# Swapping side chains on a minibinder for a phage minor tail protein

The target is a phage minor tail protein from Dialister micraerophilus, possibly just one domain of it.

Target sequence: MANSIKKFPHDKIKALPSYPFEISPEDTSRVSKFEDGTTQGLKIKTRSRAVYSVNYNDITYEDFRIIYSFLKDEVNFGASSFLWINPITNETQEVRLLKIKKAINTSINYWSINFEVGEI

Starting binder sequence: SEAIWERQVGNLDGQRKLRVNYIDKVKKDEKLSEEEKEKKIEEAIDGFYLQLGKLIDRLDDEAPKKVAKKMKKKLKKIEKRFVKQVEEILNQ

This is the structural model for those sequences.
């Protein structure tokens, strides 16, 4: 039982995401350099993965701490994947944290946290 | 301040636009069965009302009553626009 997949704490926070749904293909337009016969070239990716920009703007410190602690302590900054509800489709997806873009105090009582997740 | 809540309402309106675009894409996707389309569209509609409900709860819990009332009036207009756009997609 210790290995169950972690779930993003949607039910523990009051905040709703803002523009959490910027889908881009994972940047897979890589220009591969092929050397003369002596070096294997890079394999072309056979599938596209979505990258979502998830934004929680002007949320309470309590909600900010819940989100940040999850990203830091539960999924160890992306070492573990997690289940996440896509706010546009309302579908649960398995994702991995790619980076935290911003974690700042925006006013006396409110914080913002913005991060990117990649589809698994 | 009122500006924070105006931003929150604007964020929901931005999400409305994304959801309408998604619903339109699903409706037009010839790879999906009619049952799959209906399920995906229903789930997206449910997501809008979930997010709307969360924002209304935050307004009631955290905003001054006068600001909450003003923002809820704006949210009602956003909901009406959402319903109209979804109905237009489903009737094409």
């Amino acid at each position: 039982m210790a290995n169950s997949i972690k779930k993003f704490p949607h039910d523990k926070i009051k905040a709703l995401p803002s523009y959490p749904f910027e889908i881009s293909p994972e940047d897979t337009s890589r220009v591969s350099k092929f050397e003369d016969g002596t070096t294997q070239g890079l394999k072309i990716k056979t599938r596209s993965r979505a990258v979502y920009s998830v934004n929680y703007n002007d949320i309470t410190y309590e909600d900010f701490r819940i989100i940040y602690s999850f990203l830091k302590d539960e999924v160890n900054f992306g070492a573990s994947s997690f289940l996440w509800i896509n706010p546009i489709t309302n579908e649960t997806q398995e994702v991995r944290l790619l980076k935290i873009k911003k974690a700042i105090n925006t006013s006396i009582n409110y914080w913002s946290i913005n991060f990117e997740v990649g589809e698994i | 301040s009122e500006a924070i809540w105006e931003r929150q309402v604007g964020n929901l309106d931005g999400q409305r636009k994304l959801r309408v675009n998604y619903i339109d894409k699903v409706k037009k996707d010839e790879k999906l069965s009619e049952e799959e389309k209906e399920k995906k569209i229903e789930e997206a509609i449910d997501g809008f009302y979930l997010q709307l409900g969360k924002l209304i709860d935050r307004l009631d819990d955290e905003a001054p009553k006068k600001v909450a009332k003003k923002m809820k009036k704006k949210l009602k207009k956003i909901e009406k626009r959402f319903v109209k756009q979804v109905e237009e997609i489903l009737n094409q």

Every structure and outcome here is a computed prediction, and none has been tested in the laboratory.

## Where the binder's helices meet target residues 10 to 19, 57, 58 and 110

Q: The first candidate swaps G to W at position 14, in the binder's first helix, and K to L at position 54, in its second. G14 only grazes target Y19, while K54 hydrogen-bonds to the backbone of target H10 and rests against target L16. How does this compare with the starting design?

A: The pair is predicted to be severely damaging, with no reliable bound arrangement. Leucine's side chain cannot hydrogen-bond, and tryptophan may not fit where glycine sat. Either could be responsible, and the starting design remains the running best.

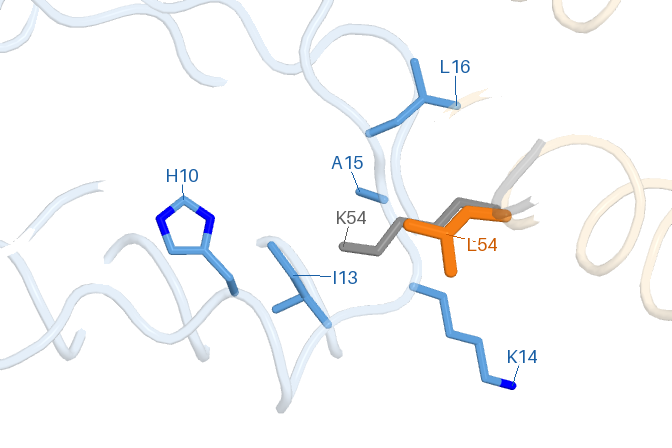
Binder K to L at position 54, overlaid on the earlier pose near target H10 and L16, with the old side chain gray, the new one orange and target residues blue. Dashes in these pictures mark polar contacts in a single prediction; only those that persist from model to model count as bonds in the text.

Q: What about K to R at position 54, with E to I at position 62? Binder K54 contacts target H10 and L16, and E62, further along the second helix, hydrogen-bonds to target Y110.

A: Heavy damage is predicted, and the binder has no dependable placement. Arginine keeps the charge, but its broad tip may suit the site poorly. Isoleucine, meanwhile, cannot replace glutamate's hydrogen bond.

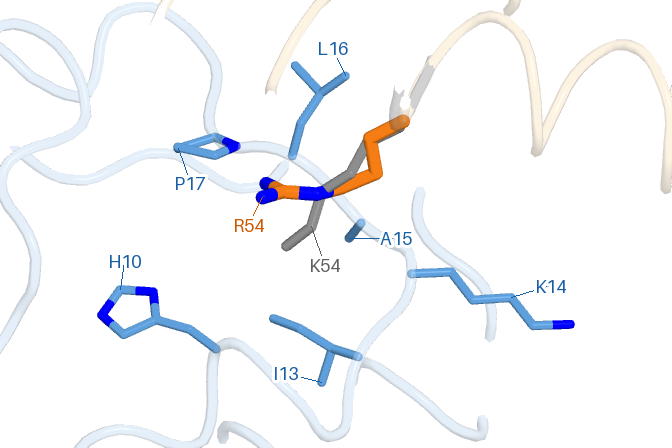
Binder K to R at position 54, overlaid on the earlier pose beside target H10, K14 and L16.

Q: Binder Q8, in the first helix, hydrogen-bonds to the backbone of target N57, and Q51, in the second, leans on target L16. What follows from Q to E at position 8 and Q to R at position 51?

A: These swaps are predicted to be very damaging, leaving the docking uncertain. Glutamate lacks glutamine's hydrogen-bond donor, and arginine brings bulk and charge beside a leucine. Their effects cannot be separated.

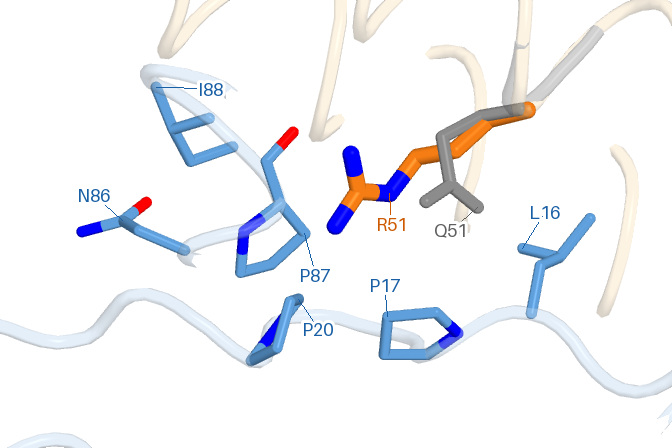
Binder Q to R at position 51, overlaid on the earlier pose near target L16, P87 and I88.

Q: Binder I4, early in the first helix, sits against target D58 and Y110, while K54 bonds to the target's H10 backbone. How do I to R at position 4 and K to M at position 54 fare?

A: They are predicted to be severely damaging, and no credible complex emerges. Methionine has a similar reach to lysine but no charged donor. Arginine might pair with target D58, yet it could also spoil the nonpolar contact with Y110.

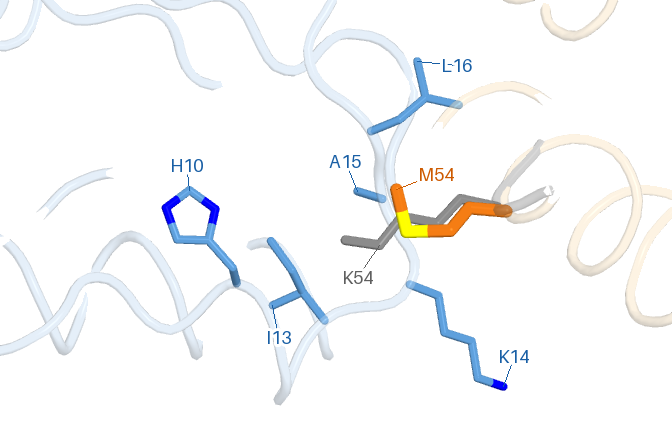
Binder K to M at position 54, overlaid on the earlier pose near target H10 and L16.

Q: In the second helix, binder R58 lies along target K14 and hydrogen-bonds to the backbone of target D58, while E62 bonds to target Y110. What happens with R to K at position 58 and E to S at position 62?

A: The combination is predicted to be highly damaging, with no trustworthy pose. Both replacements are shorter, so either may fall short of its partner.

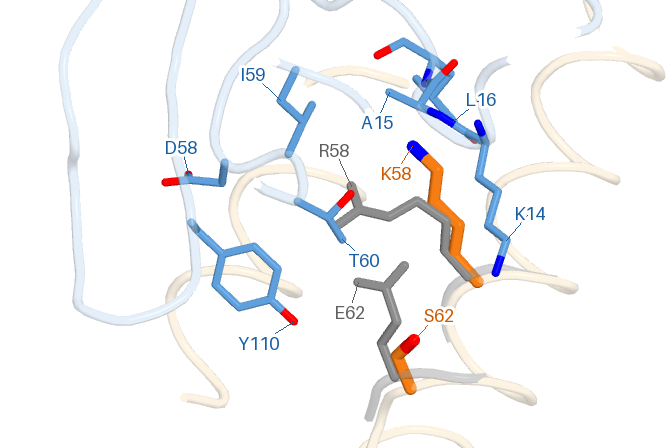
Binder R to K at position 58 and E to S at position 62, overlaid on the earlier pose near target K14, D58 and Y110.

Q: Binder N11, in the first helix, touches and hydrogen-bonds to target S18, and G14 brushes target Y19. What comes of N to S at position 11 and G to F at position 14?

A: Severe damage is predicted, and the binder's position is unresolved. Both candidates with a large ring at binder position 14 fare badly, which suggests crowding, though neither tests that swap alone.

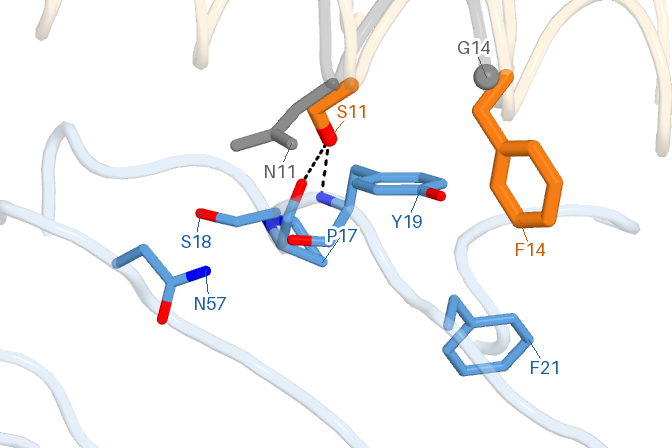
Binder N to S at position 11 and G to F at position 14, with target S18, Y19 and F21.

Q: The next candidate changes the first helix with R to I at position 7 and Q to S at position 15. Binder R7 forms a salt bridge with target D58, while Q15 bonds to the backbone of target P17 and touches target I88. What is the effect?

A: It is predicted to be strongly damaging, and no convincing binding mode appears. Isoleucine cannot form the salt bridge, a plausible cause, although serine's shorter reach may contribute.

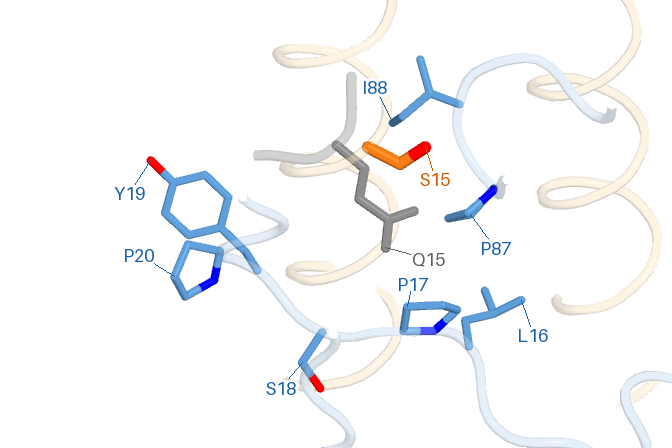
Binder Q to S at position 15, with target P17, S18 and I88.

Q: Binder I4 contacts target D58 and Y110, and R58 contacts target K14 and the D58 backbone. What results from I to F at position 4 with R to K at position 58?

A: This pairing is predicted to be very damaging, with no reliable pose. Phenylalanine may be too bulky, or lysine may not reproduce the bonding of arginine's flat tip. Neither swap is isolated.

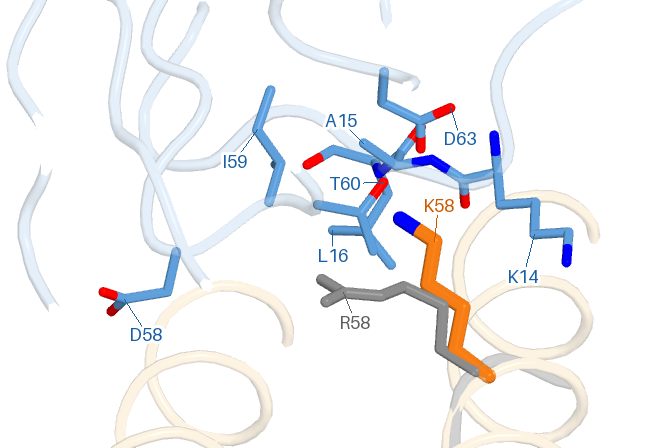
Binder R to K at position 58, overlaid on the earlier pose near target K14 and D58.

Q: What does K to E at position 54 do by itself? The binder's lysine bonds to the target's H10 backbone and lies against L16.

A: Even alone, it is predicted to be severely damaging, leaving no settled complex. Lysine probably donates its hydrogen bond to a backbone carbonyl, which glutamate would repel. A need for a long, slender donor would fit all four replacements tried here. The starting design is still the running best.

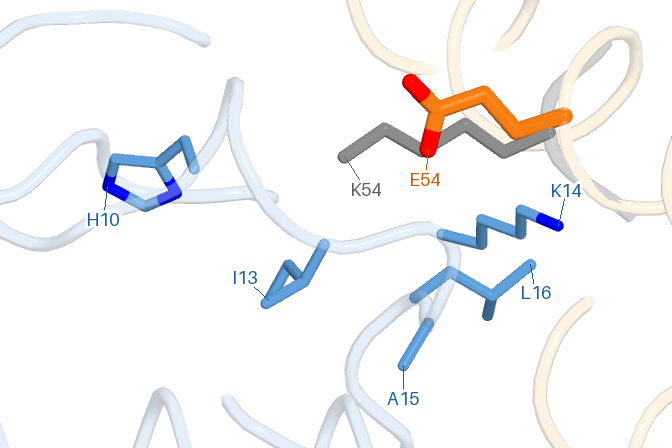
Binder K to E at position 54, overlaid on the earlier pose beside target H10, A15 and L16.

## Around target residues 87 to 91 and across to N57

Q: Binder E43, in the second helix, sits close to target E91, which is also negative. What happens with E to K at position 43?

A: The swap is predicted to be advantageous, and this candidate becomes the running best. K43 makes a backbone hydrogen bond with target N90. No salt bridge appears for it, so the benefit probably comes largely from relieving repulsion.

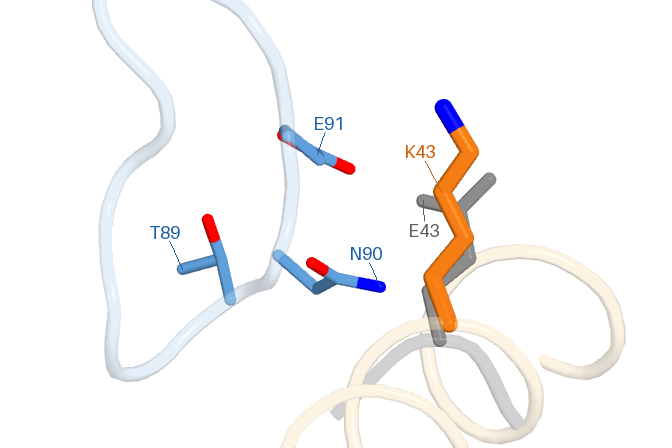
Binder E to K at position 43, with target T89, N90 and E91.

Q: With K43 in place, what about Q to S at position 8 and D to L at position 46? Binder Q8 bonds to the target's N57 backbone, and D46, in the second helix, only skims target N90.

A: Together they are predicted to be damaging, and neither is kept. S8 has no lasting target contact, and L46 still just skims N90. Binder Q15 gains a bond to the target's S18 backbone, but serine's failure to reach N57 may outweigh it.

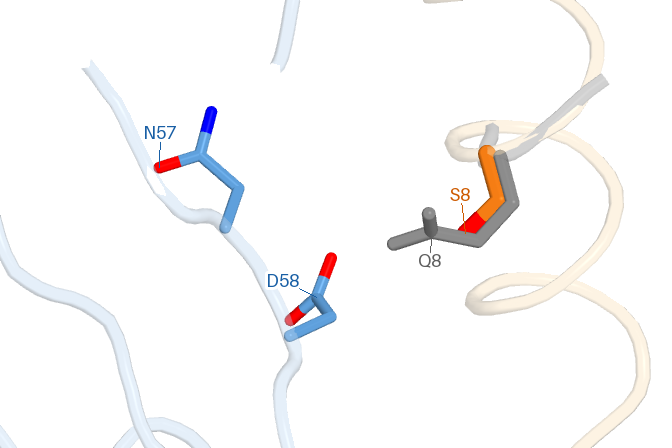
Binder Q to S at position 8, with target N57 and D58.

Q: Binder N11 lies by target S18, and L50, in the second helix, has only slight contact with target N90. How do N to V at position 11 and L to H at position 50 compare with the running best?

A: They are predicted to be heavily damaging, and the docking becomes unreliable. Valine removes a polar side chain and favors helices poorly, while histidine may disturb local packing. The cause remains open.

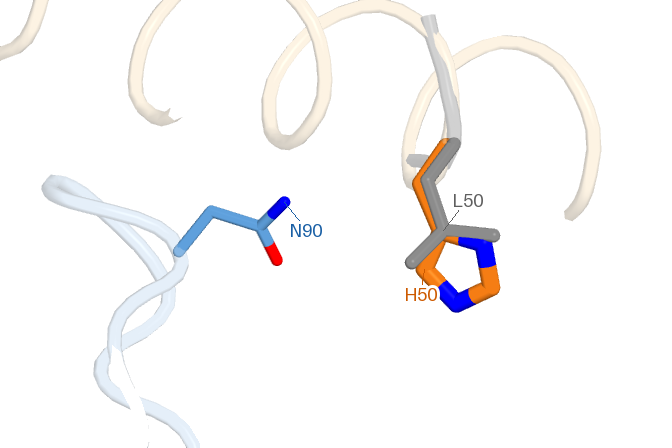
Binder L to H at position 50, overlaid on the earlier pose near target N90.

Q: Binder R19, in the first helix, hydrogen-bonds to the backbone of target P87, and D46 grazes target N90. What do R to I at position 19 and D to E at position 46 bring?

A: The pair is predicted to be advantageous, and both swaps join the running best. I19 nestles against target I88, E46 remains marginal, and binder K43 now rests on target E91. Nonpolar contact between the isoleucines may explain the gain, but glutamate also suits a helix better than aspartate, so neither earns sole credit.

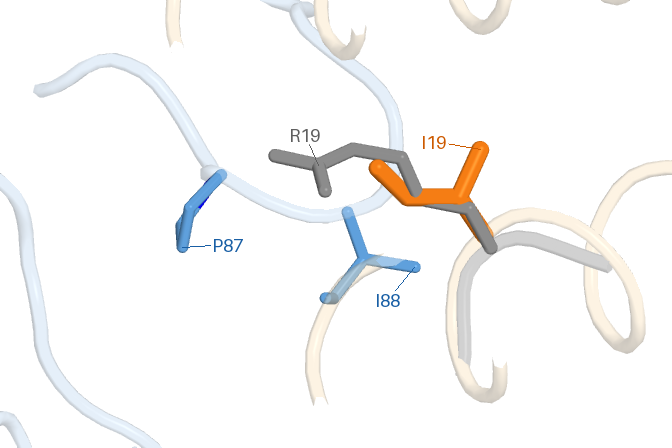
Binder R to I at position 19, with target P87 and I88.

## The patch around target Y19 and I88

Q: Binder L18, in the first helix, sits against target Y19 and I88. What changes with L to F at position 18?

A: Phenylalanine is predicted to be tolerated, with essentially no difference. It touches the same residues, suggesting that either nonpolar side chain covers this patch adequately. The running best keeps leucine.

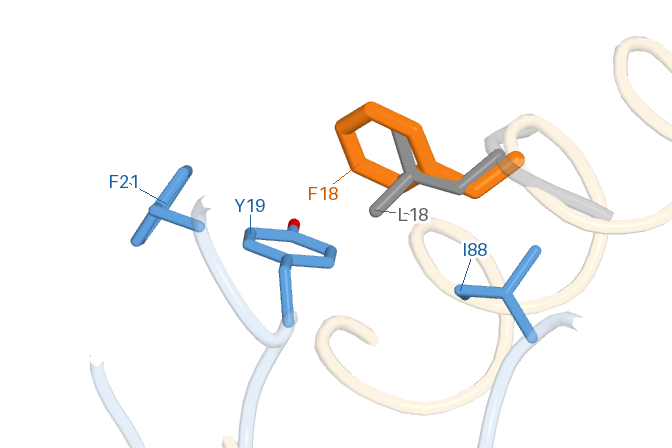
Binder L to F at position 18, with target Y19, F21 and I88.

Q: In the running best, binder N11 rests on target S18, and Q15 only brushes target P17, Y19, F21, P87 and I88. What follows from N to S at position 11 and Q to T at position 15?

A: These swaps are predicted to be advantageous, giving a new running best. S11 hydrogen-bonds to the target's Y19 backbone, while T15 lightly touches Y19 and I88. Binder K54 gains a bond to the target's A15 backbone, and binder L55 meets target L16.

Smaller side chains may let the helices settle closer. Since S11 is accepted here, its earlier poor showing more likely reflects F14, although the surrounding sequence also differs.

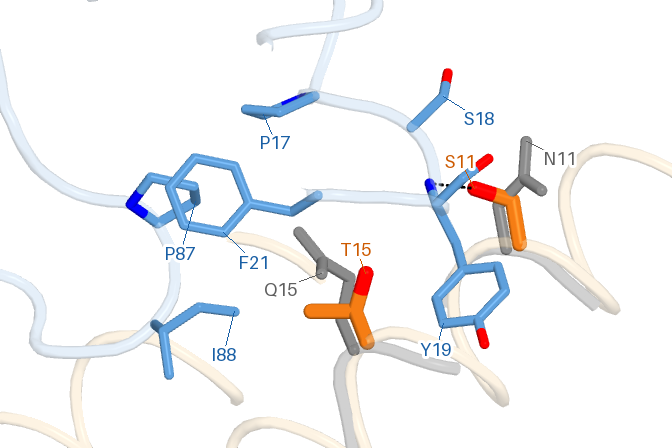
Binder N to S at position 11 and Q to T at position 15, with target S18, Y19 and I88.

Q: Binder I19 lies against target I88, and E62 hydrogen-bonds to target Y110. What is the result of I to T at position 19 with E to K at position 62?

A: Severe damage is predicted, and both swaps are dropped. T19 hardly reaches I88, and K62 has no stable partner. Binder K54 trades its packing on target L16 for target K14, and S11 picks up target S18. Weakening both a nonpolar contact and a hydrogen bond probably explains the decline.

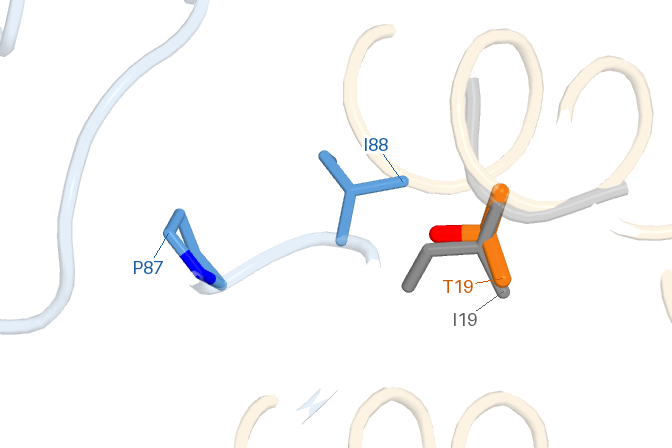
Binder I to T at position 19, with target P87 and I88.

## The whole interface

The best design overall carries S11, T15, I19, K43 and E46. It is predicted to be far better than the start, with a confidently modelled interface.

Final binder sequence: SEAIWERQVGSLDGTRKLIVNYIDKVKKDEKLSEEEKEKKIEKAIEGFYLQLGKLIDRLDDEAPKKVAKKMKKKLKKIEKRFVKQVEEILNQ

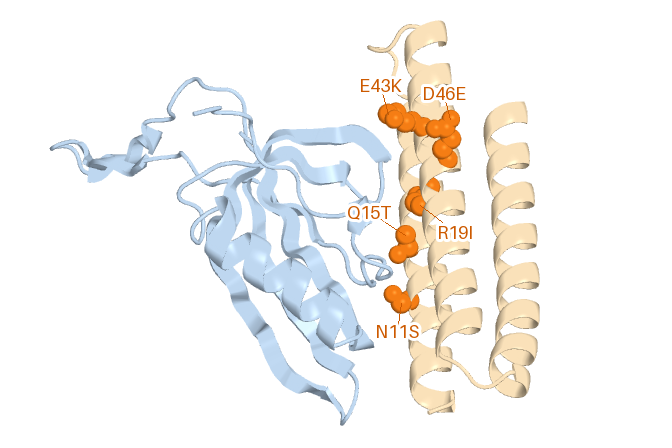
The final complex, with the target pale blue, the binder pale orange and side chains that differ from the start as orange spheres.

The predictions favor nonpolar binder side chains over the target's loops: leucine or phenylalanine at 18 against Y19 and I88, I19 and Y22 against I88, and L55 against L16. Small polar residues suit binder positions 11 and 15. Near target E91, the favored charge is positive, as in binder K40 and K43.

They also favor keeping the binder's polar anchors. K54, the one tested alone, bonds to the target backbone at H10, I13 and A15. R7 and R58 engage target D58, Q8 bonds to target N57, and Q51 to target P87. Binder D61 pairs with target K14, while E62 and I4 meet target Y110.

The clearest things to avoid are negative charges at binder positions 43 and 54. On the weaker evidence of paired swaps, the predictions also disfavor large rings at binder position 14 and replacements for I4, R7, Q8, R58 or E62.